The target is the YjaA family stress response protein from Enterobacteriaceae.

Target sequence: MGILYLTITKNRMCLRNLRTGQEVMGHGTFSNQRILIGAFFIAEKVLRDLVMQVEPLRWWDKFIRLRRYDVVIDVLELNEGGLSEVEERAIMEVVAGGTAMRYHRLVISCVSQPRSDDAVRALLTQGRA

Starting binder sequence: RIREVTPDDMSKPSSDEDLEITYSIYQVMEEQLIEILKDPNDPIFTEEEKQEHYEQFRIRFRLFLKAAKKFQ

Folding the sequences together gives this model.
């Protein structure tokens, strides 16, 4: 099972593929002063471009079932008091579009700084219980 | 707090509040997509990207509306 680790800050996403160790970063004008995800389709485009860099589709992927990932998402900014249900749903929709629904599950949270690979894996094991 | 979601979870409202939140977000997304689709000179999205975003969004919105009927 592939694992992708996404961190979101204002107008920026960083995506790490835990299988390969590849880490990529992208920018887009999807945030504003108060809202992390304001422009949904710009955010989707940023994420889609990052996913293609870390897990590029091969020509045969369209003829067999596409790979699915576990995706861990940490919001690093605009997270005072935690994420509201509206904010969580917005992020879920951006990731759904950005991965073309190619995920097994999403785990969404907020932290002050990025997690280590081991912490990401531990979070996924904890969620399976 | 940590939120875990599967593809099935996204289409199935869990409460009246969840249904309202999801519907309102889809309405905002639809408004944004319409504006993107209307602009032939959009500097950000190619025509291929516009169609891809439209098809993906339309599928999810349709699935949500179907599930919302059953929830009620």
């Amino acid at each position: 099972m592939g694992i992708l680790y996404l961190t979101i800050t204002k107008n920026r996403m960083c995506l790490r593929n835990l299988r390969t160790g590849q880490e990529v970063m992208g920018h887009g004008t999807f945030s504003n002063q108060r809202i992390l995800i304001g422009a949904f389709f710009i955010a989707e485009k940023v994420l889609r471009d990052l996913v293609m860099q870390v897990e590029p589709l091969r020509w045969w992927d369209k003829f067999i079932r596409l790979r699915r990932y576990d995706v861990v998402i940490d919001v690093l900014e605009l997270n005072e008091g935690g994420l509201s249900e509206v904010e969580e749903r917005a992020i879920m929709e951006v990731v759904a579009g950005g991965t073309a629904m190619r995920y097994h599950r999403l785990v969404i949270s907020c932290v002050s700084q990025p997690r280590s690979d081991d912490a990401v894996r531990a979070l996924l094991t904890q969620g399976r219980a | 707090r940590i939120r875990e979601v599967t593809p099935d979870d996204m289409s199935k409202p869990s409460s009246d509040e969840d249904l309202e939140i999801t519907y309102s977000i889809y309405q905002v997304m639809e408004e944004q997509l319409i504006e993107i689709l209307k602009d032939p000179n959009d500097p950000i999205f190619t025509e291929e990207e516009k169609q891809e975003h439209y098809e993906q969004f339309r599928i999810r919105f349709r699935l949500f509306l179907k599930a919302a009927k059953k929830f009620q």

Every structure and every effect on binding described here comes from computation rather than experiment.

What does E4D+E17D do to the starting binder? Predicted binding is essentially unchanged. In the binder's strand, Asp4 keeps the packing and salt bridge that Glu4 makes with target Arg105, so a shorter acid seems sufficient. In the first helix, Asp17 no longer holds a negative charge close to target Glu85, but the pair brings no net benefit. The starting binder remains the baseline, the design on which variants are built until one improves on it.

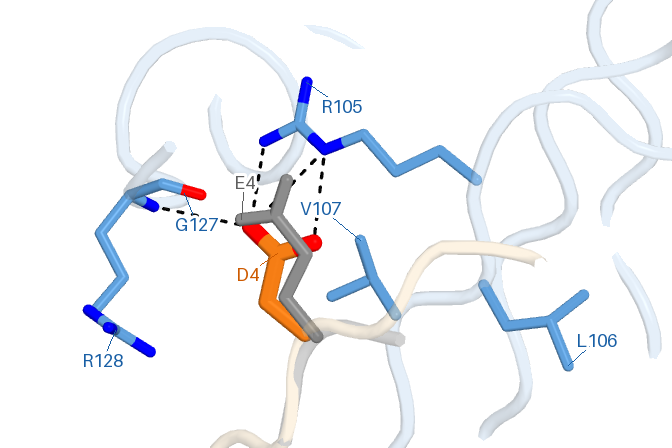
E4D near target Arg105 and Val107, with the old side chain in gray, the new one in orange and target residues in blue. Throughout, dashed lines are the polar contacts of just the one model drawn; some don't hold up in repeat predictions, and the text doesn't count them.

How does I25Y+I36M fare? It is predicted to weaken binding greatly and is dropped. Both replacements lie in the first helix, where Met36 rests on target Phe41 as Ile36 does. Tyr25 extends beyond target Phe40 and Arg89 to Ala90 and Glu93, while binder Tyr26 loses its hydrogen bond to Arg89 and binder Met29 its packing on Glu93. The large ring may be crowding its neighbors.

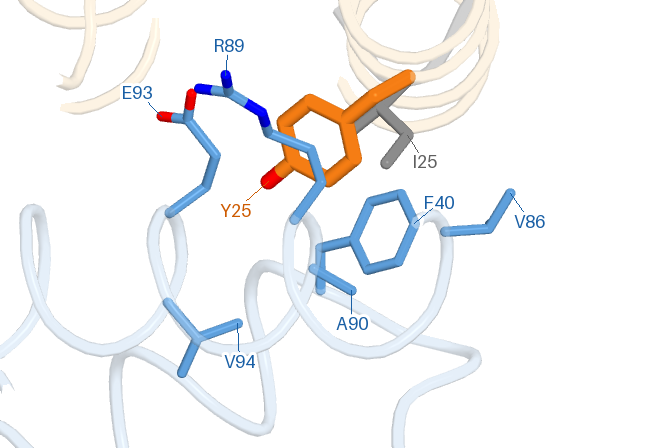
I25Y with target Phe40, Arg89, Ala90 and Glu93.

What follows from I21Y+V28K? Predicted binding is reduced, so the baseline stays. In the first helix, Tyr21 covers target Glu85 and Val86 just as isoleucine does, but Lys28 only grazes target Phe40, against which Val28 sits. Binder Ile2 also loses its packing against target Ser109. A flexible, charged side chain is plausibly a poor partner for Phe40, although either replacement could be responsible.

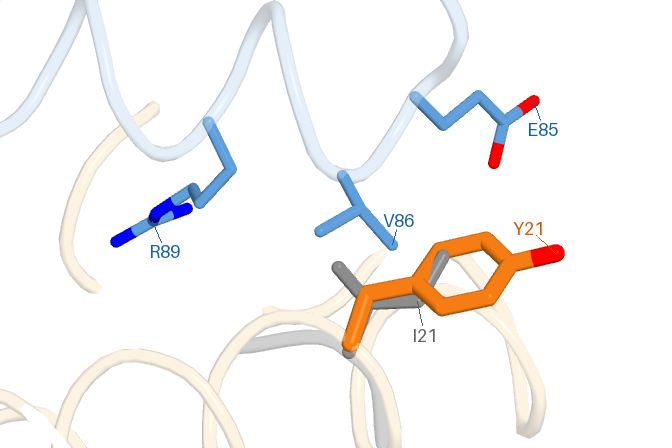
I21Y beside target Glu85, Val86 and Arg89.

What is the effect of R3K+D9E? This variant is predicted to strengthen binding and becomes the baseline. In the strand, Lys3 gives up arginine's salt bridge to target Glu88 but keeps the packing there and the backbone hydrogen bond with target Ile108. In the following loop, Glu9 forms a salt bridge with target Arg128, whereas Asp9 has no steady partner. Binder Glu4 and Val5 also gain packing, against target Val107 and Leu106 respectively. The longer acid and a snugger strand may together outweigh the lost charge pair.

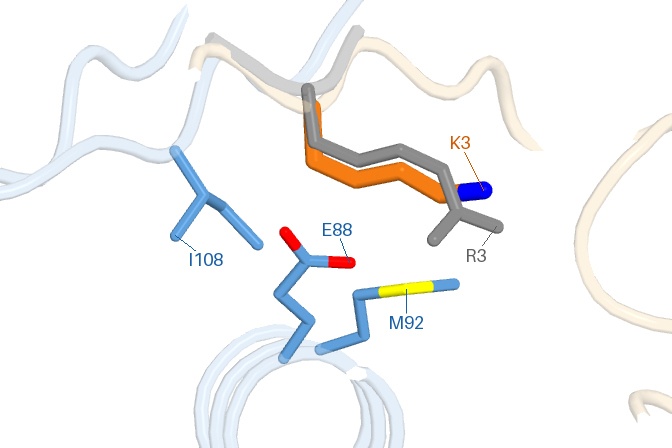
R3K with target Glu88, Met92 and Ile108.

How does I2Y+K3R compare with this baseline? It is predicted to diminish binding, and neither replacement is kept. Just before the strand, Tyr2 lies against target Val107, Ser109 and Leu123, which Ile2 only brushes, and Arg3 restores the salt bridge to target Glu88. However, binder Glu4 loses its packing on target Arg128, and Glu9 its salt bridge there. Those losses may matter more than the gains.

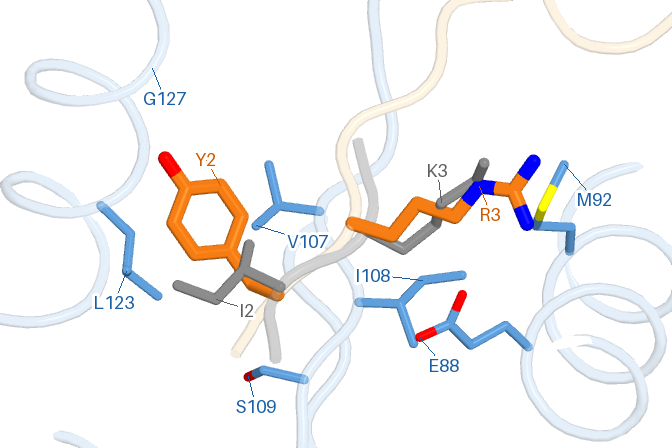
I2Y+K3R with target Glu88, Met92, Val107, Ser109 and Leu123.

What happens with E4I+R60P? The pair is predicted to be severely damaging and is discarded. Ile4 cannot make the strand's salt bridge to target Arg105, and the bridge from binder Glu9 to target Arg128 also disappears. In the second helix, Arg60 pairs with target Glu93 and rests on Ala96 and Met101, whereas Pro60 makes no lasting contact. Proline also lacks the backbone NH that a helix uses, so both lost charges and distortion could contribute.

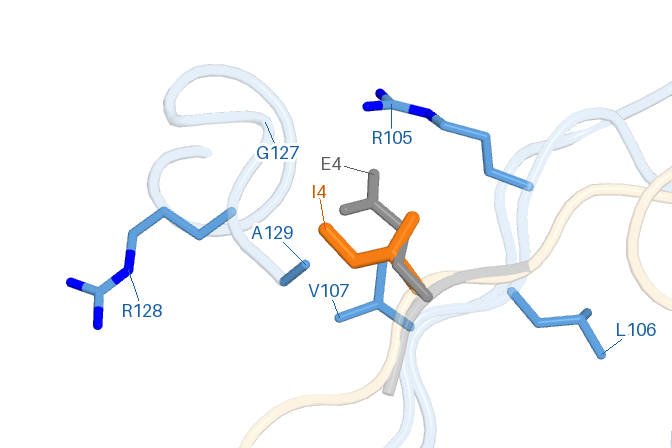
E4I near target Arg105, Val107, Gly127 and Arg128.

Where does R1A+T6D lead? Predicted binding is reduced, leaving the baseline in place. Position 1, at the binder's tip, and position 6, in the strand, touch the target only lightly before and after. The cost may be indirect: binder Glu4 loses its packing on target Val107 and Arg128, and binder Glu9 again loses its salt bridge.

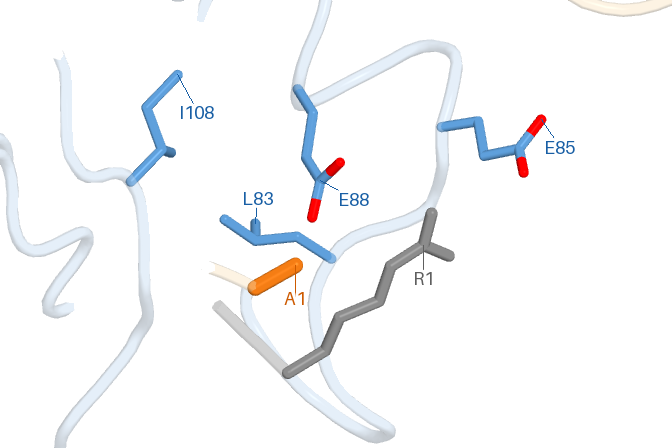
R1A near target Leu83, Glu85, Glu88 and Ile108.

What does I21Y+I44L bring? It is predicted to weaken binding and is set aside. Binder Tyr21 again keeps the contacts with target Glu85 and Val86. In the loop between the helices, Leu44 holds on to target Ile42 but loses the packing that Ile44 has with target Lys45. Tyr21 is shared with I21Y+V28K, which casts suspicion on the ring, though it is not tested alone and its contacts reveal no fault.

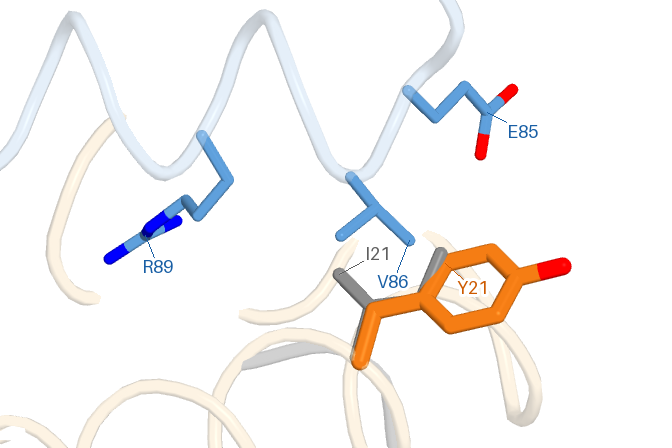
I21Y with target Glu85, Val86 and Arg89.

How does the binder respond to I2M+I25V? These replacements are predicted to be tolerated, without a gain that would carry them forward. Met2 settles against target Val107 and Leu123, and Val25 preserves the packing on target Phe40 and Arg89. Binder position 25 thus appears to accept a smaller branched side chain.

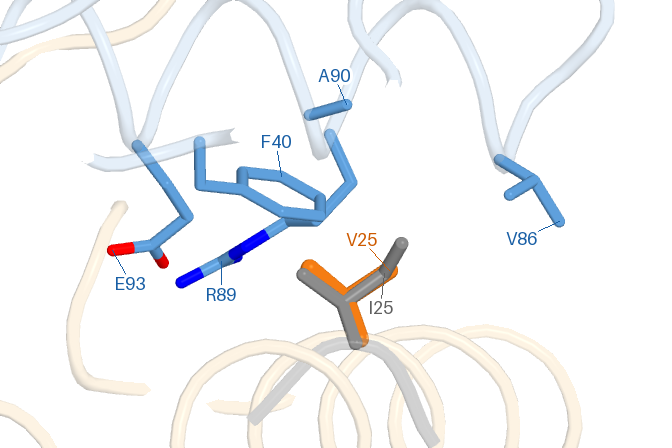
I25V among target Phe40, Val86, Arg89 and Ala90.

What comes of P7N+M29Q? Predicted binding is improved, and both replacements enter the baseline. In the loop after the strand, Pro7 simply rests on target Tyr103. Asn7 keeps that contact, hydrogen bonds to the backbone of target Met101 and Tyr103, and pairs its own backbone with that of target His104. Next door, binder Asp8 gains a salt bridge to target Arg67. In the first helix, Gln29 retains methionine's packing on target Phe40 and Phe41, though not on Glu93. The loop's new hydrogen bonds are a plausible source of the gain, since asparagine offers donors that proline lacks, but the two replacements are not separated.

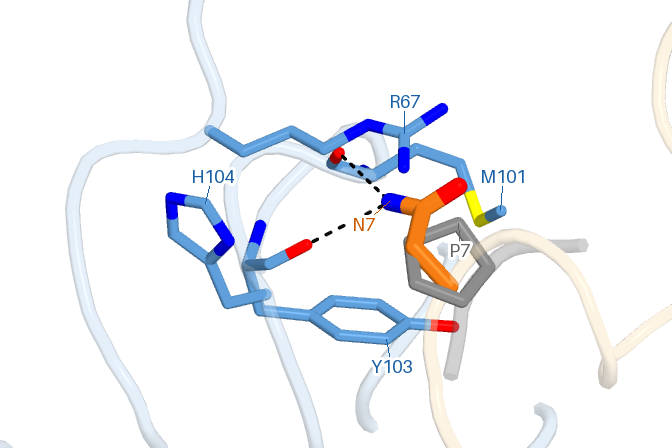
P7N with target Arg67, Met101, Tyr103 and His104.

What is the result of E9I+D18K? This variant is predicted to diminish binding sharply and is not kept. In the current baseline, binder Glu9 only skims target Arg128, as Asp18 in the first helix does target Arg89. Ile9 has no steady partner, and Lys18 just reaches target Glu85. Nearby, binder Val5 loses its packing on target Leu106, Asp8 its salt bridge to target Arg67, and Met10 its backbone hydrogen bond to target Arg89. Removing acids near this arginine-rich surface may unsettle the whole loop.

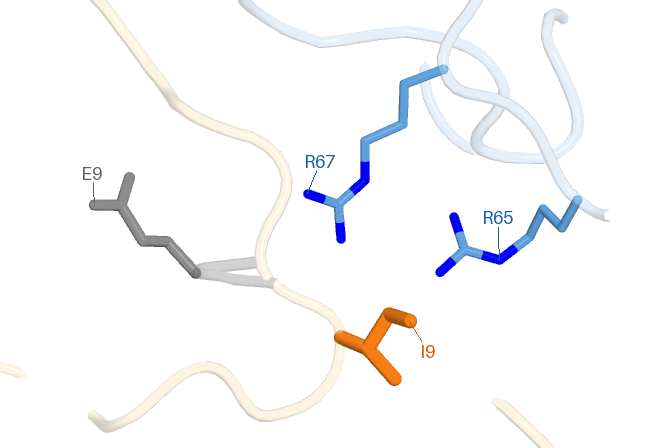
E9I near target Arg65 and Arg67, with the old binder laid onto the new pose.

How does Q32W+F57V turn out? Predicted binding is greatly reduced, and the baseline stands. In the first helix, Gln32 hydrogen bonds to the backbone of target Gly38 and Phe40, while Trp32 lies against target Ala39 and Phe41 without those bonds. In the second helix, Val57 still meets target Phe41 but offers less surface than phenylalanine. Binder Val28 also slips off target Phe40. Lost hydrogen bonds and poorer packing probably both play a part.

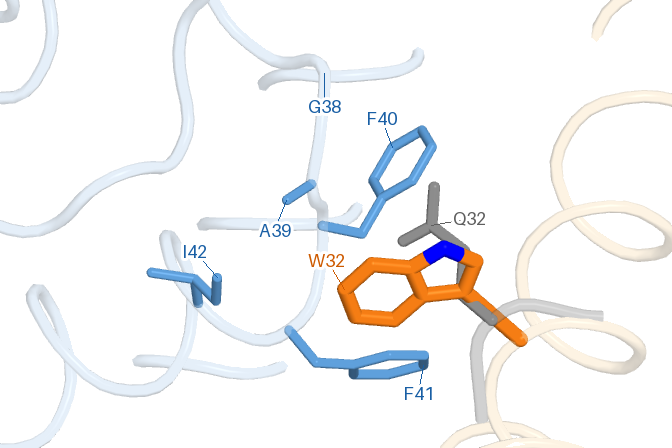
Q32W beside target Gly38, Ala39, Phe40 and Phe41.

What about I2Y+T6H? Predicted binding is about the same, so the baseline is retained. Tyr2 contacts target Val107, Ser109 and Arg128, and His6 leans on target Arg105, which Thr6 hardly reaches. These gains may be offset as binder Val5 loses its packing on target Leu106 and binder Ile25 on target Ala90. Tyr2 seems acceptable here, so it need not be the cause of the setback with I2Y+K3R.

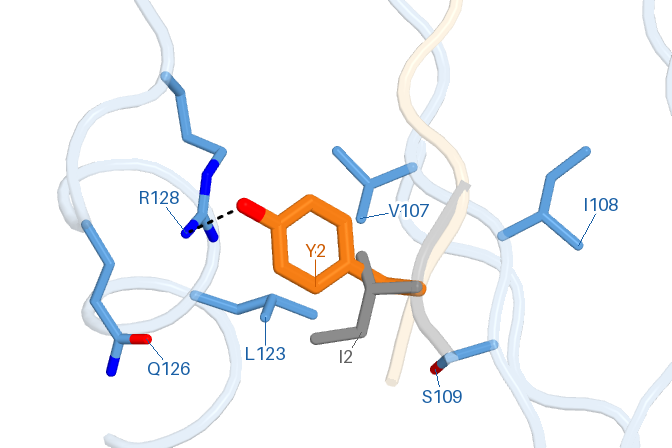
I2Y with target Val107, Ser109, Leu123 and Arg128.

What does M10W+T22D do? It is predicted to be highly damaging and is dropped. In the baseline, loop residue Met10 nestles among target Arg89, Met92, Glu93 and Met101, and Thr22 in the first helix rests on Arg89. The variant cannot be placed reliably on the target, so contacts cannot explain the result. Tryptophan may be too bulky, or aspartate may be a poor fit at position 22.

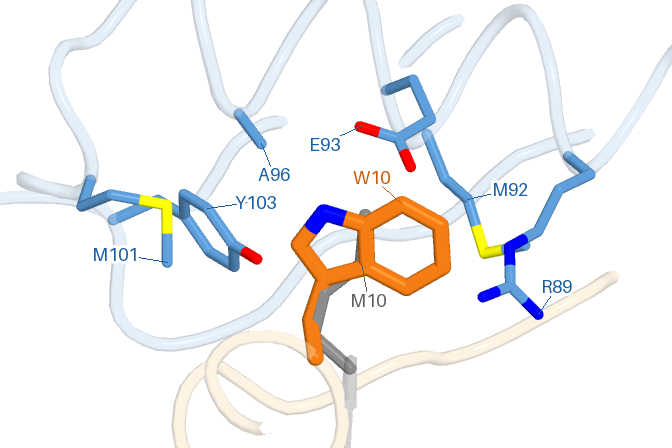
M10W with target Arg89, Met92, Glu93, Ala96 and Met101.

How does E4D+M10F fare? It is predicted to boost binding and becomes the baseline. Phe10 keeps methionine's contacts, including the backbone hydrogen bond to target Arg89, and also reaches target Ala96. Asp4 retains the salt bridges to target Arg105 and Arg128 and adds a backbone hydrogen bond to Arg128, while giving up target Val107. Binder Tyr26 gains a hydrogen bond to Arg89. Since E4D+E17D makes little difference, fuller packing by Phe10 is an appealing explanation, but Asp4 may also help in this newer setting.

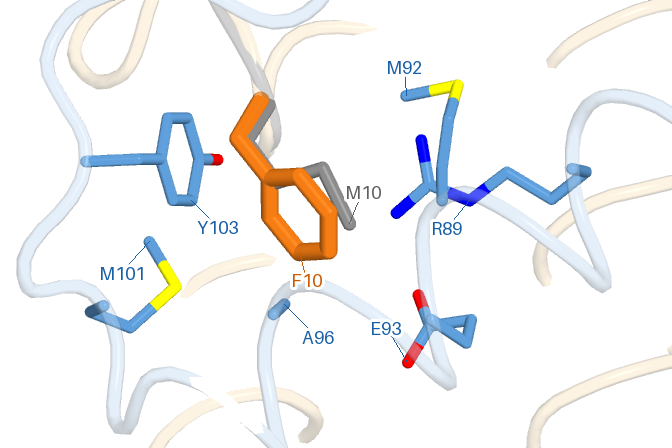
M10F with target Arg89, Met92, Glu93, Ala96 and Met101.

What follows from D8S+E49M? The pair is predicted to be tolerated, with no advantage, and is not adopted. In the loop, Ser8 loses the salt bridge to target Arg67. In the second helix, Met49 exchanges a salt bridge with target Lys45 for packing against it. Neither charge pair appears essential, perhaps because water competes for such interactions.

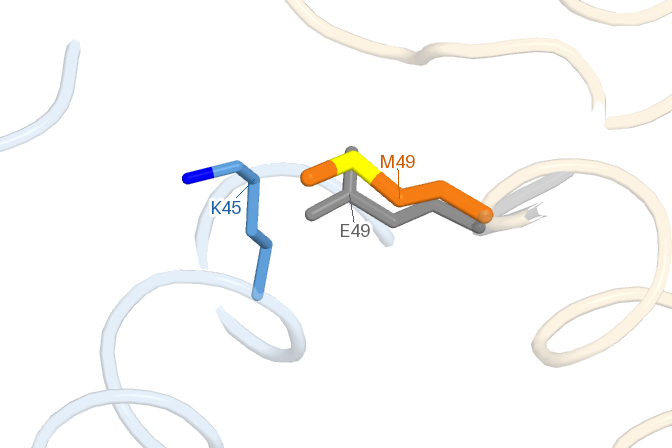
E49M beside target Lys45.

The best design overall carries R3K+E4D+P7N+D9E+M10F+M29Q. It is predicted to bind far more strongly than the starting binder, and its interface is modelled with confidence.

Final binder sequence: RIKDVTNDEFSKPSSDEDLEITYSIYQVQEEQLIEILKDPNDPIFTEEEKQEHYEQFRIRFRLFLKAAKKFQ

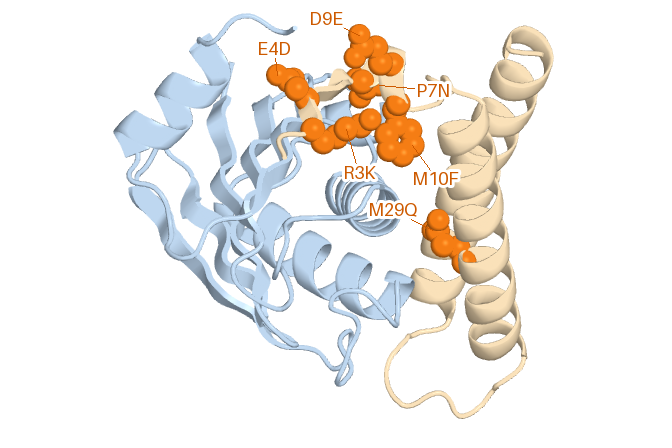
The final complex, with the target in pale blue, the binder in pale orange and side chains that differ from the start as orange spheres.

For this target, the predictions favor a binder strand whose backbone pairs with target Leu106 and Ile108, with Lys3 and Val5 against target Met92 and an acid at position 4 facing target Arg105 and Arg128. In the adjoining binder loop, they favor Asn7 for bonding to the target backbone, Glu9 within reach of Arg128, and Phe10 among target Met92, Ala96 and Met101.

In the helical part of the binder, the favored pattern is compact, branched hydrophobic side chains at positions 21, 25 and 28, covering target Val86 and Phe40. Binder Leu33, Ile36, Phe45 and Phe57 surround target Phe41, while Ile44 meets target Ile42 and Lys45. Polar binder residues complete the fit: Gln32 bonds to the target backbone, and Tyr26, Gln29 and Arg60 all engage target Glu93 in the final model.

Because replacements come in pairs, the cautions are inferences. The predictions disfavor tyrosine at binder position 21 or 25, lysine at 28, tryptophan at 10 or 32, proline at 60, and removal of the acids at 4, 9 and 18. They leave more freedom at positions 2, 8, 17 and 49.